# Exploring mutations in a nanobody against a bacterial four helix bundle protein

The target is a four helix bundle protein from bacteria.

Target sequence: MPVWHKTLKERFATVPMYQQVIMVANELNRAQNMLTVPHEYRNALERALELTDFLSADARWRNKLKEVRRAREVMAMFYHDPQPRDTHVLQRCFIQLDCEAWKYLNGR

Starting nanobody: EVQLVESGGGLVQAGGSLRLSCAASGSTLSNNTVGWYRQAPGKQRVVVASITSDGSAHYSNSVKGRFTISRDNAKNTVYLQMNSLKPEDTAVYYCWLNRGIIRSYWGQGTQVTVSS

Modelled complex:
């Protein structure tokens, strides 16, 4: 198959680990921006959950799977709660999984 | 340092109005998502209104049609006009600014009490 036909999961697996956690945190930040728009908030959480599942399947995260699974559990609880919740804690949980992600966000 | 300072809270009778203000320093409000949360006694803090980075205003269903959020970029201030107030609007109201991943800020809060 030509490269442009790769699945999202396959493309995500080619991304460096620090970028993977930033991609999850970015969807969580989109949810944070949409707390007043429940359908957009839930859509962003769906994307974050999907990316988290891809991350869990990536062998590079083997030593952090407990932390990833715990964060996923909390994220699923937010998704099912009819009242949108502040995602700041979840964002920190993911960024803390990888020191390069933390450096990237703090810049110089 | 980013600081958000709320004002304009107080005691008001049901059906009345209040206007909350939030002055920001250390960051601009323009091009960022800004909004208002509230926390009623014994409950979790919840969002009631926001202006997203594109300038669009959004409201929770419980306040739609009664509250209006606005922003004055020249004064670096966000406002919440609260009309037709109900006892269930009683809460501490917090101004909130989102500057990006892990960079959310809240003010100290201002009490709004709506008597029946």
């Amino acid at each position: 198959m030509p490269v442009w036909h790769k699945t999202l999961k396959e493309r995500f697996a080619t991304v460096p680990m620090y970028q993977q956690v930033i991609m999850v945190a970015n969807e969580l930040n989109r949810a944070q921006n949409m707390l007043t728009v429940p359908h957009e908030y839930r859509n962003a959480l769906e994307r974050a959950l999907e990316l988290t599942d891809f991350l869990s399947a990536d062998a590079r995260w083997r030593n952090k799977l407990k932390e990833v699974r715990r964060a996923r559990e909390v994220m699923a609880m937010f998704y099912h709660d009819p009242q949108p919740r502040d995602t700041h804690v979840l964002q920190r949980c993911f960024i803390q999984l990888d020191c390069e992600a933390w450096k990237y966000l703090n810049g110089r | 340092e980013v600081q958000l300072v709320e004002s304009g809270g107080g005691l008001v009778q049901a059906g009345g109005s209040l206007r909350l203000s939030c002055a920001a320093s250390g960051s601009t409000l323009s091009n960022n998502t800004v909004g208002w949360y509230r926390q009623a006694p014994g409950k979790q803090r919840v969002v009631v209104a926001s202006i997203t980075s594109d300038g669009s205003a959004h409201y929770s269903n419980s306040v739609k049609g009664r509250f209006t959020i606005s922003r004055d970029n020249a004064k670096n201030t966000v406002y919440l006009q609260m009309n037709s107030l109900k006892p269930e609007d009683t809460a501490v109201y917090y101004c909130w600014l989102n500057r990006g991943i892990i960079r959310s800020y809240w003010g100290q809060g201002t009490q709004v009490t709506v008597s029946s």

All structures and binding effects described here are predicted by computation, not measured in a laboratory.

## Y59T

Y59T, in the binder's CDR2, is predicted to be beneficial and becomes the baseline, the design on which further mutations are made. Both tyrosine and the smaller threonine only graze target T36, so the contacts do not explain the gain.

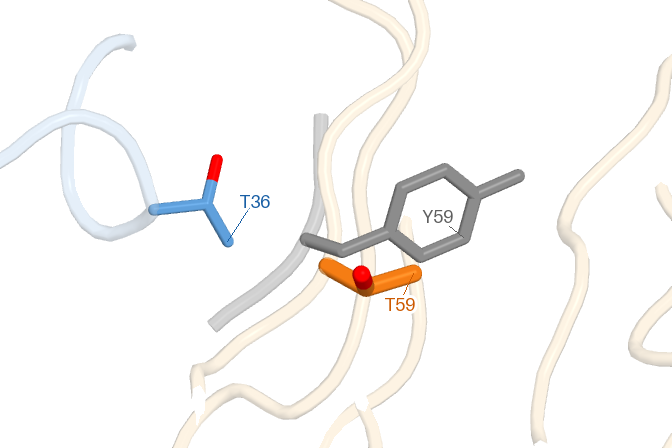
Y59T near target T36, with the old side chain in gray, the new one in orange and the target in blue. In every panel, a dashed line is a polar contact in that particular model; only those that persist from model to model count as bonds in the text.

## S104N

S104N, in CDR3, ranks far lower than the baseline and is discarded. The serine rests against target H88 and hydrogen-bonds to it, whereas the variant has no reliably modelled binding position. The longer asparagine may not fit the interface as it is arranged here.

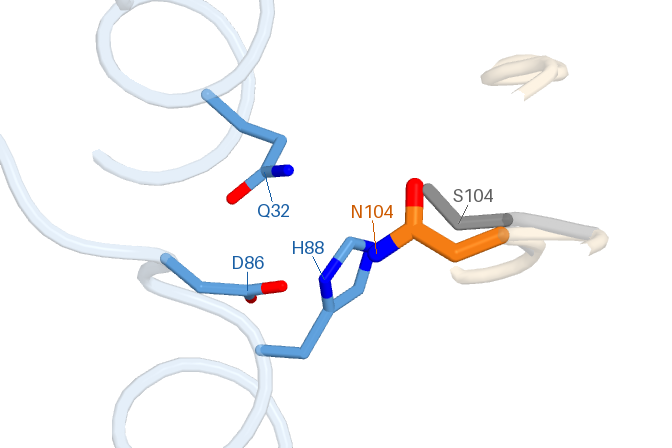
S104N overlaid on the baseline pose, with target Q32, D86 and H88.

## S50R+I102D

S50R+I102D is predicted to be very damaging and is dropped. In the baseline, binder S50 hydrogen-bonds to target T36, and binder I102 lies against target Q91, R92, W102 and L105. The variant cannot be placed with confidence. Arginine may crowd the first site, or aspartate may bury a charge in the partly hydrophobic second.

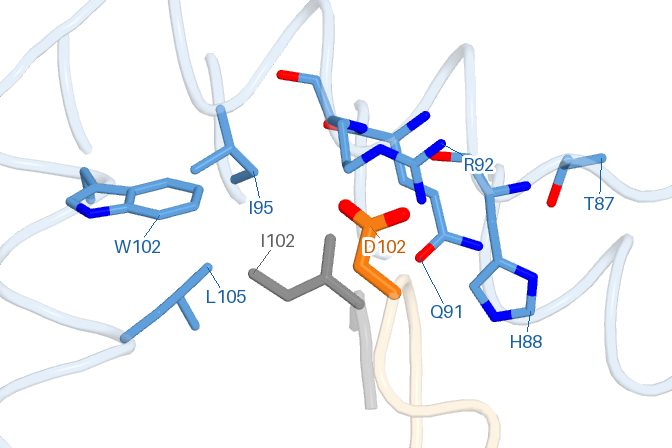
I102D overlaid on the baseline pose, among target residues including Q91, R92, W102 and L105.

## T52F+R103M

The calculation strongly disfavors T52F+R103M, so the baseline stays. Binder T52 contacts target M34, while binder R103 hydrogen-bonds to the backbone of target L105. Adding a bulky ring and removing arginine's polar end leaves no dependable pose, and either change could be responsible.

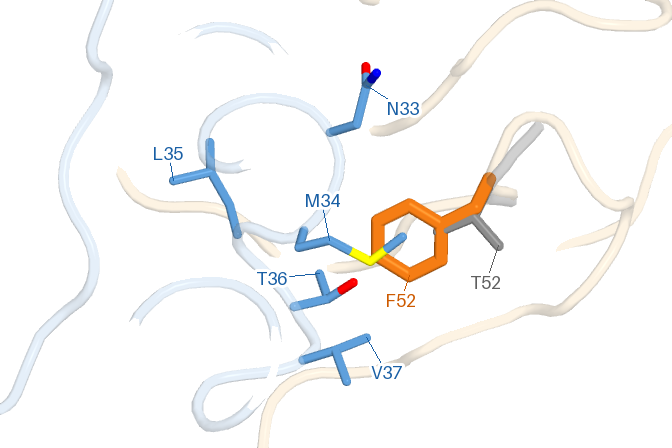
T52F overlaid on the baseline pose, beside target N33 through V37.

## N98D+I101R

With N98D+I101R, predicted binding is much weaker, and the pair is rejected. In CDR3, N98 hydrogen-bonds to target N29 and N33, and I101 nestles against target A25, N26, I95 and L105. The variant's placement is uncertain. Aspartate lacks asparagine's side-chain donor, and arginine brings charge to a largely nonpolar patch, so both are plausible causes.

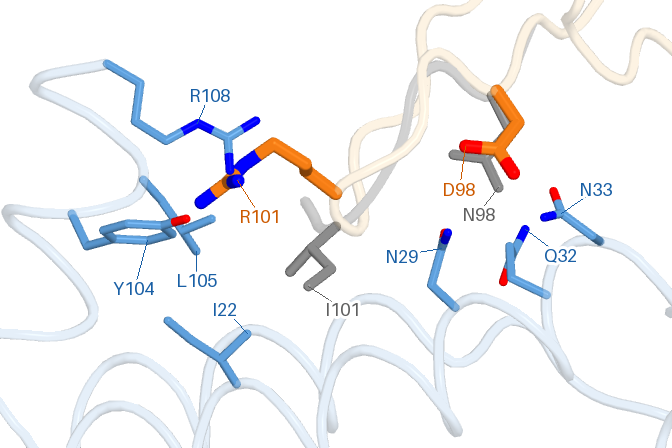
N98D+I101R overlaid on the baseline pose, with target residues including N29, N33 and L105.

## N98H+I101M

N98H+I101M also ranks far lower and is set aside. No convincing complex replaces the baseline's bonds to target N29 and N33 or its packing around binder I101. Methionine is still hydrophobic and histidine can still hydrogen-bond, which suggests that shape matters at one or both sites.

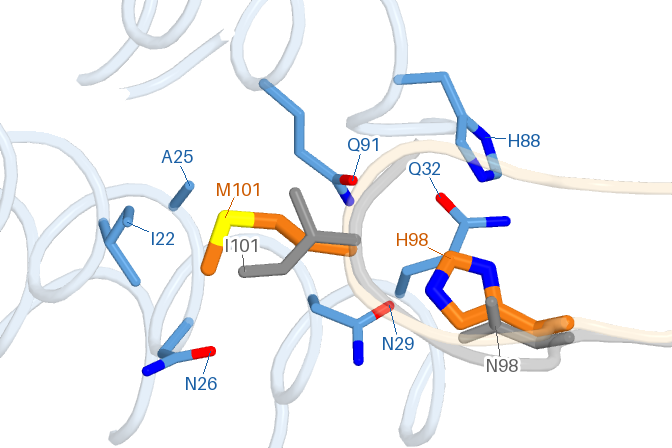
N98H+I101M overlaid on the baseline pose, with target residues including A25, N26 and N29.

## L29A

L29A, in the binder's CDR1, is predicted to be deleterious and is not kept. Neither residue touches the target consistently, so the contacts offer no explanation. The leucine may help support its own loop.

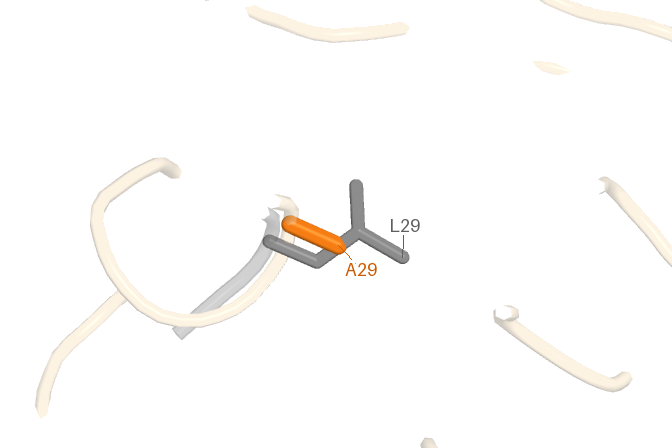
L29A, with no target residue close enough to be drawn.

## G100T

G100T is strongly disfavored by the calculation, and glycine stays. This CDR3 glycine only brushes target N29 and Q91, yet threonine leaves the complex poorly defined. Glycine may permit a backbone turn, or a close approach, that a side chain hinders.

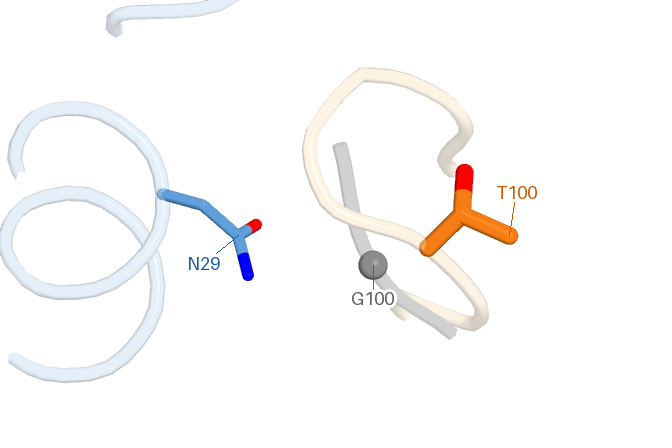
G100T overlaid on the baseline pose, beside target N29.

## I101Y

Predicted binding is much weaker with I101Y, which is discarded. Isoleucine fits against target A25, N26, I95 and L105, while tyrosine yields no trustworthy pose. This mutation isolates position 101 and suggests that a large ring with a polar tip does not suit the patch.

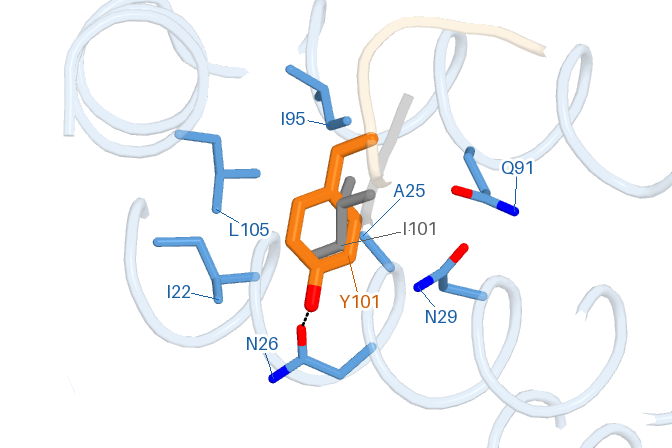
I101Y among target residues including A25, N26, I95 and L105.

## R103H

R103H ranks lower, so arginine is retained in CDR3. The hydrogen bond to the backbone of target L105 gives way to glancing contacts with target H88, L105 and N106. Neighboring binder I102 also loses its packing against target Q91. Histidine probably lacks the reach to secure this stretch of the loop.

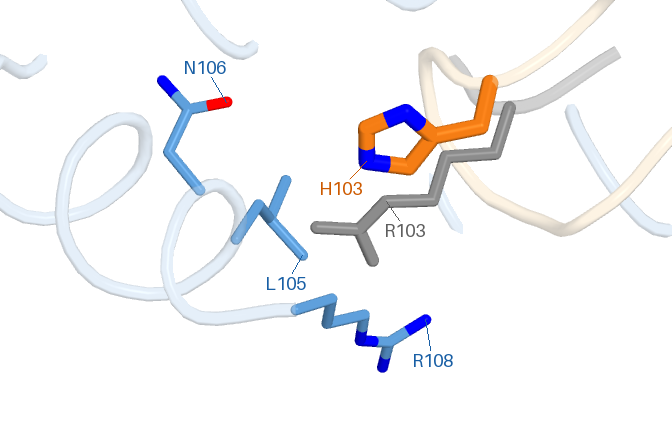
R103H near target L105, N106 and R108.

## G100S+R103Y

G100S+R103Y is predicted to be highly deleterious and is dropped. It replaces both the glycine near target N29 and the arginine bonded to target L105, and no clear binding position emerges. Each position has already proved sensitive alone, so both mutations may contribute.

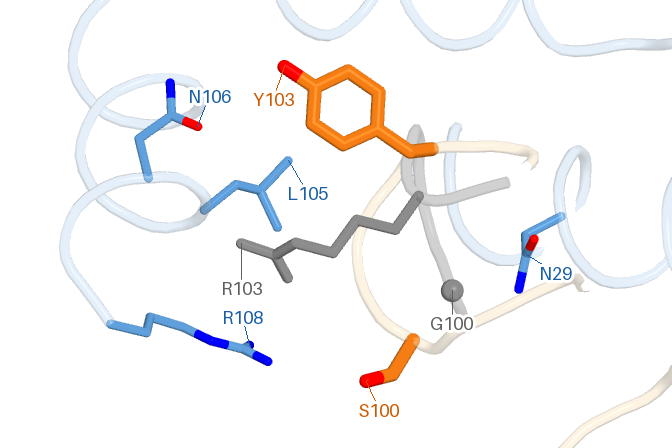
G100S+R103Y overlaid on the baseline pose, with target N29, L105, N106 and R108.

## I101V+S104I

I101V+S104I ranks far lower and is not carried forward. The shorter valine keeps target A25, N26 and I95 and adds N29, but no longer packs against L105. Binder I104 leans on target Q32 and H88 without serine's hydrogen bond to H88, and binder W96 loses its packing with target Q32. Any of these losses could matter.

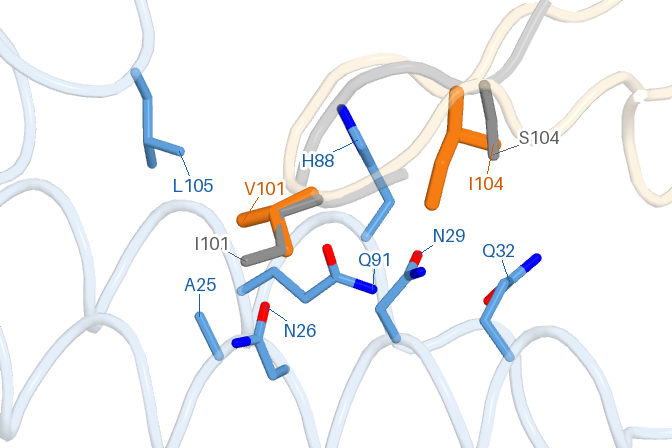
I101V+S104I with target residues including A25, N29, Q32, H88 and L105.

## A57T+I102L

A57T+I102L is predicted to be advantageous and becomes the baseline. Position 57, in CDR2, makes no lasting target contact before or after. In CDR3, leucine preserves the backbone hydrogen bond to target Q91 and the packing against target Q91, R92 and W102, while trading L105 for H88 and I95. Its different branching may fit this surface better, although no variant separates the two mutations.

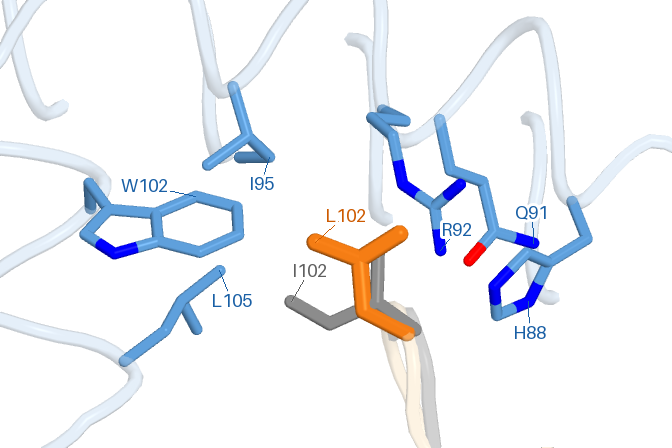
I102L among target H88, Q91, R92, I95, W102 and L105.

## S50G+T52K

The calculation strongly disfavors the CDR2 pair S50G+T52K, leaving the baseline unchanged. Glycine gives up serine's hydrogen bond to target T36, while lysine still contacts target M34. Elsewhere, binder Y37 loses a hydrogen bond to target D86, and binder W96 no longer rests on target Q32. The disturbance thus appears to spread beyond CDR2.

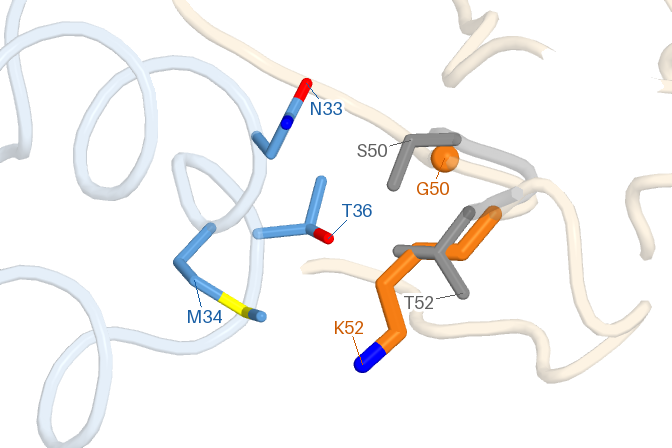
S50G+T52K near target N33, M34 and T36.

## S104N on the current baseline

This time S104N ranks higher, and it is adopted. In this baseline, serine only skims target Q32 and H88. Asparagine packs against Q32 and hydrogen-bonds to H88, while binder Y37 and N98 gain packing with target D86 and N33, respectively.

The same mutation ranks far lower without A57T+I102L, where serine already bonds to H88. That pair may shift the loop enough to suit a longer side chain. A rejected mutation can therefore deserve another test once its neighbors change.

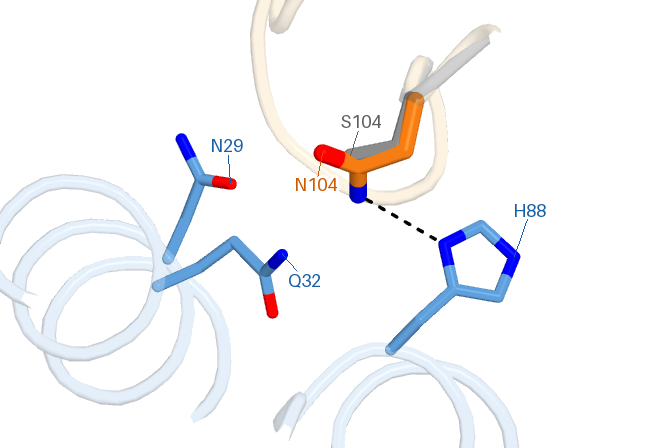
S104N near target N29, Q32 and H88.

## N31S+T59D

Predicted binding is stronger with N31S+T59D, and both mutations join the baseline. Binder position 31, in CDR1, has no persistent target contact with either residue, and position 59 still only grazes target T36. The contacts leave this gain unexplained.

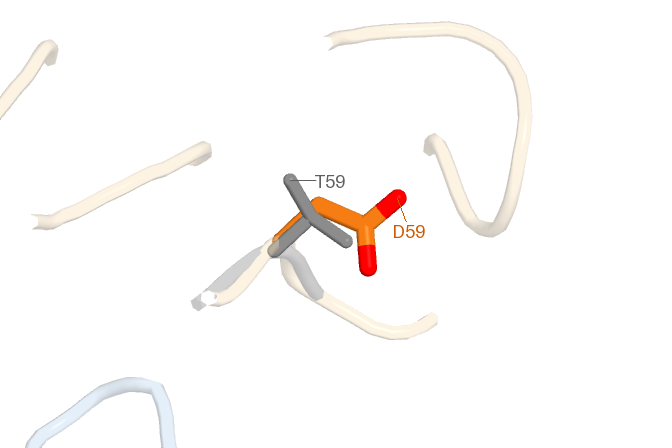
T59D, with no target residue close enough to be drawn.

## D59T+G100I

D59T+G100I is predicted to be severely damaging and is rejected. Binder D59 and G100 make only light contact with target T36 and N29, respectively, yet the variant cannot be positioned reliably. Earlier baselines accommodate T59, while every variant replacing G100 ranks far lower, so losing glycine is the likelier cause.

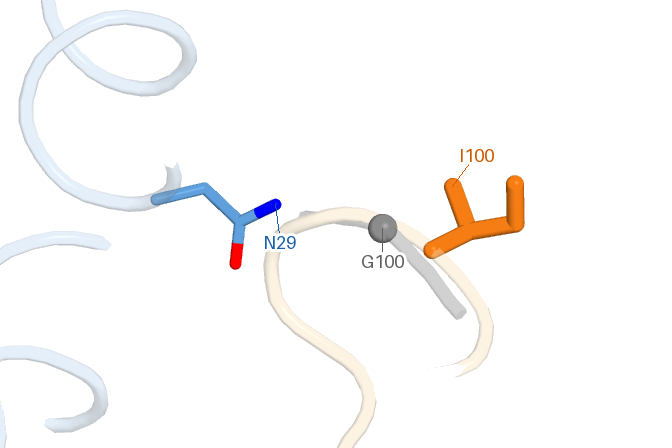
G100I overlaid on the baseline pose, beside target N29.

## The final design

The best design carries N31S+A57T+Y59D+I102L+S104N and ranks far higher than the starting nanobody, with a confidently predicted interface.

Final sequence: EVQLVESGGGLVQAGGSLRLSCAASGSTLSSNTVGWYRQAPGKQRVVVASITSDGSTHDSNSVKGRFTISRDNAKNTVYLQMNSLKPEDTAVYYCWLNRGILRNYWGQGTQVTVSS

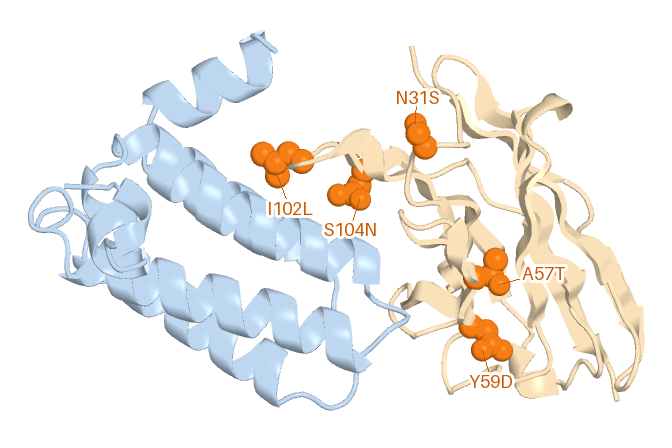
The final complex, with the target in pale blue, the binder in pale orange and side chains that differ from the start as orange spheres.

## What this target wants from a binder

The predictions favor a CDR3 with branched aliphatic side chains against the target's helices: I101 on target A25, N26, I95 and L105, and L102 on target H88, Q91, R92, I95 and W102. Around these they favor hydrogen bonds from polar residues of suitable reach: N98 to target N29 and N33, R103 to the backbone of target L105, and N104 to target H88. N104 is favored only with A57T+I102L present.

The rest of the modelled interface pairs polar and aromatic groups. Binder T33 bonds to target N33, framework Y37 to target Q32 and D86, and S50 to target T36. Binder V47, T52, H58 and W96 pack along the target stretch from Q32 to V37.

The calculation disfavors replacing binder G100, putting a ring at 101 or 103, and trimming L29 to alanine. It also disfavors the tested pairs that bring charge to binder positions 50, 52, 98, 101 or 102, although their individual effects are unresolved. Binder positions 31, 57 and 59, which make little or no target contact, are predicted to leave room for change.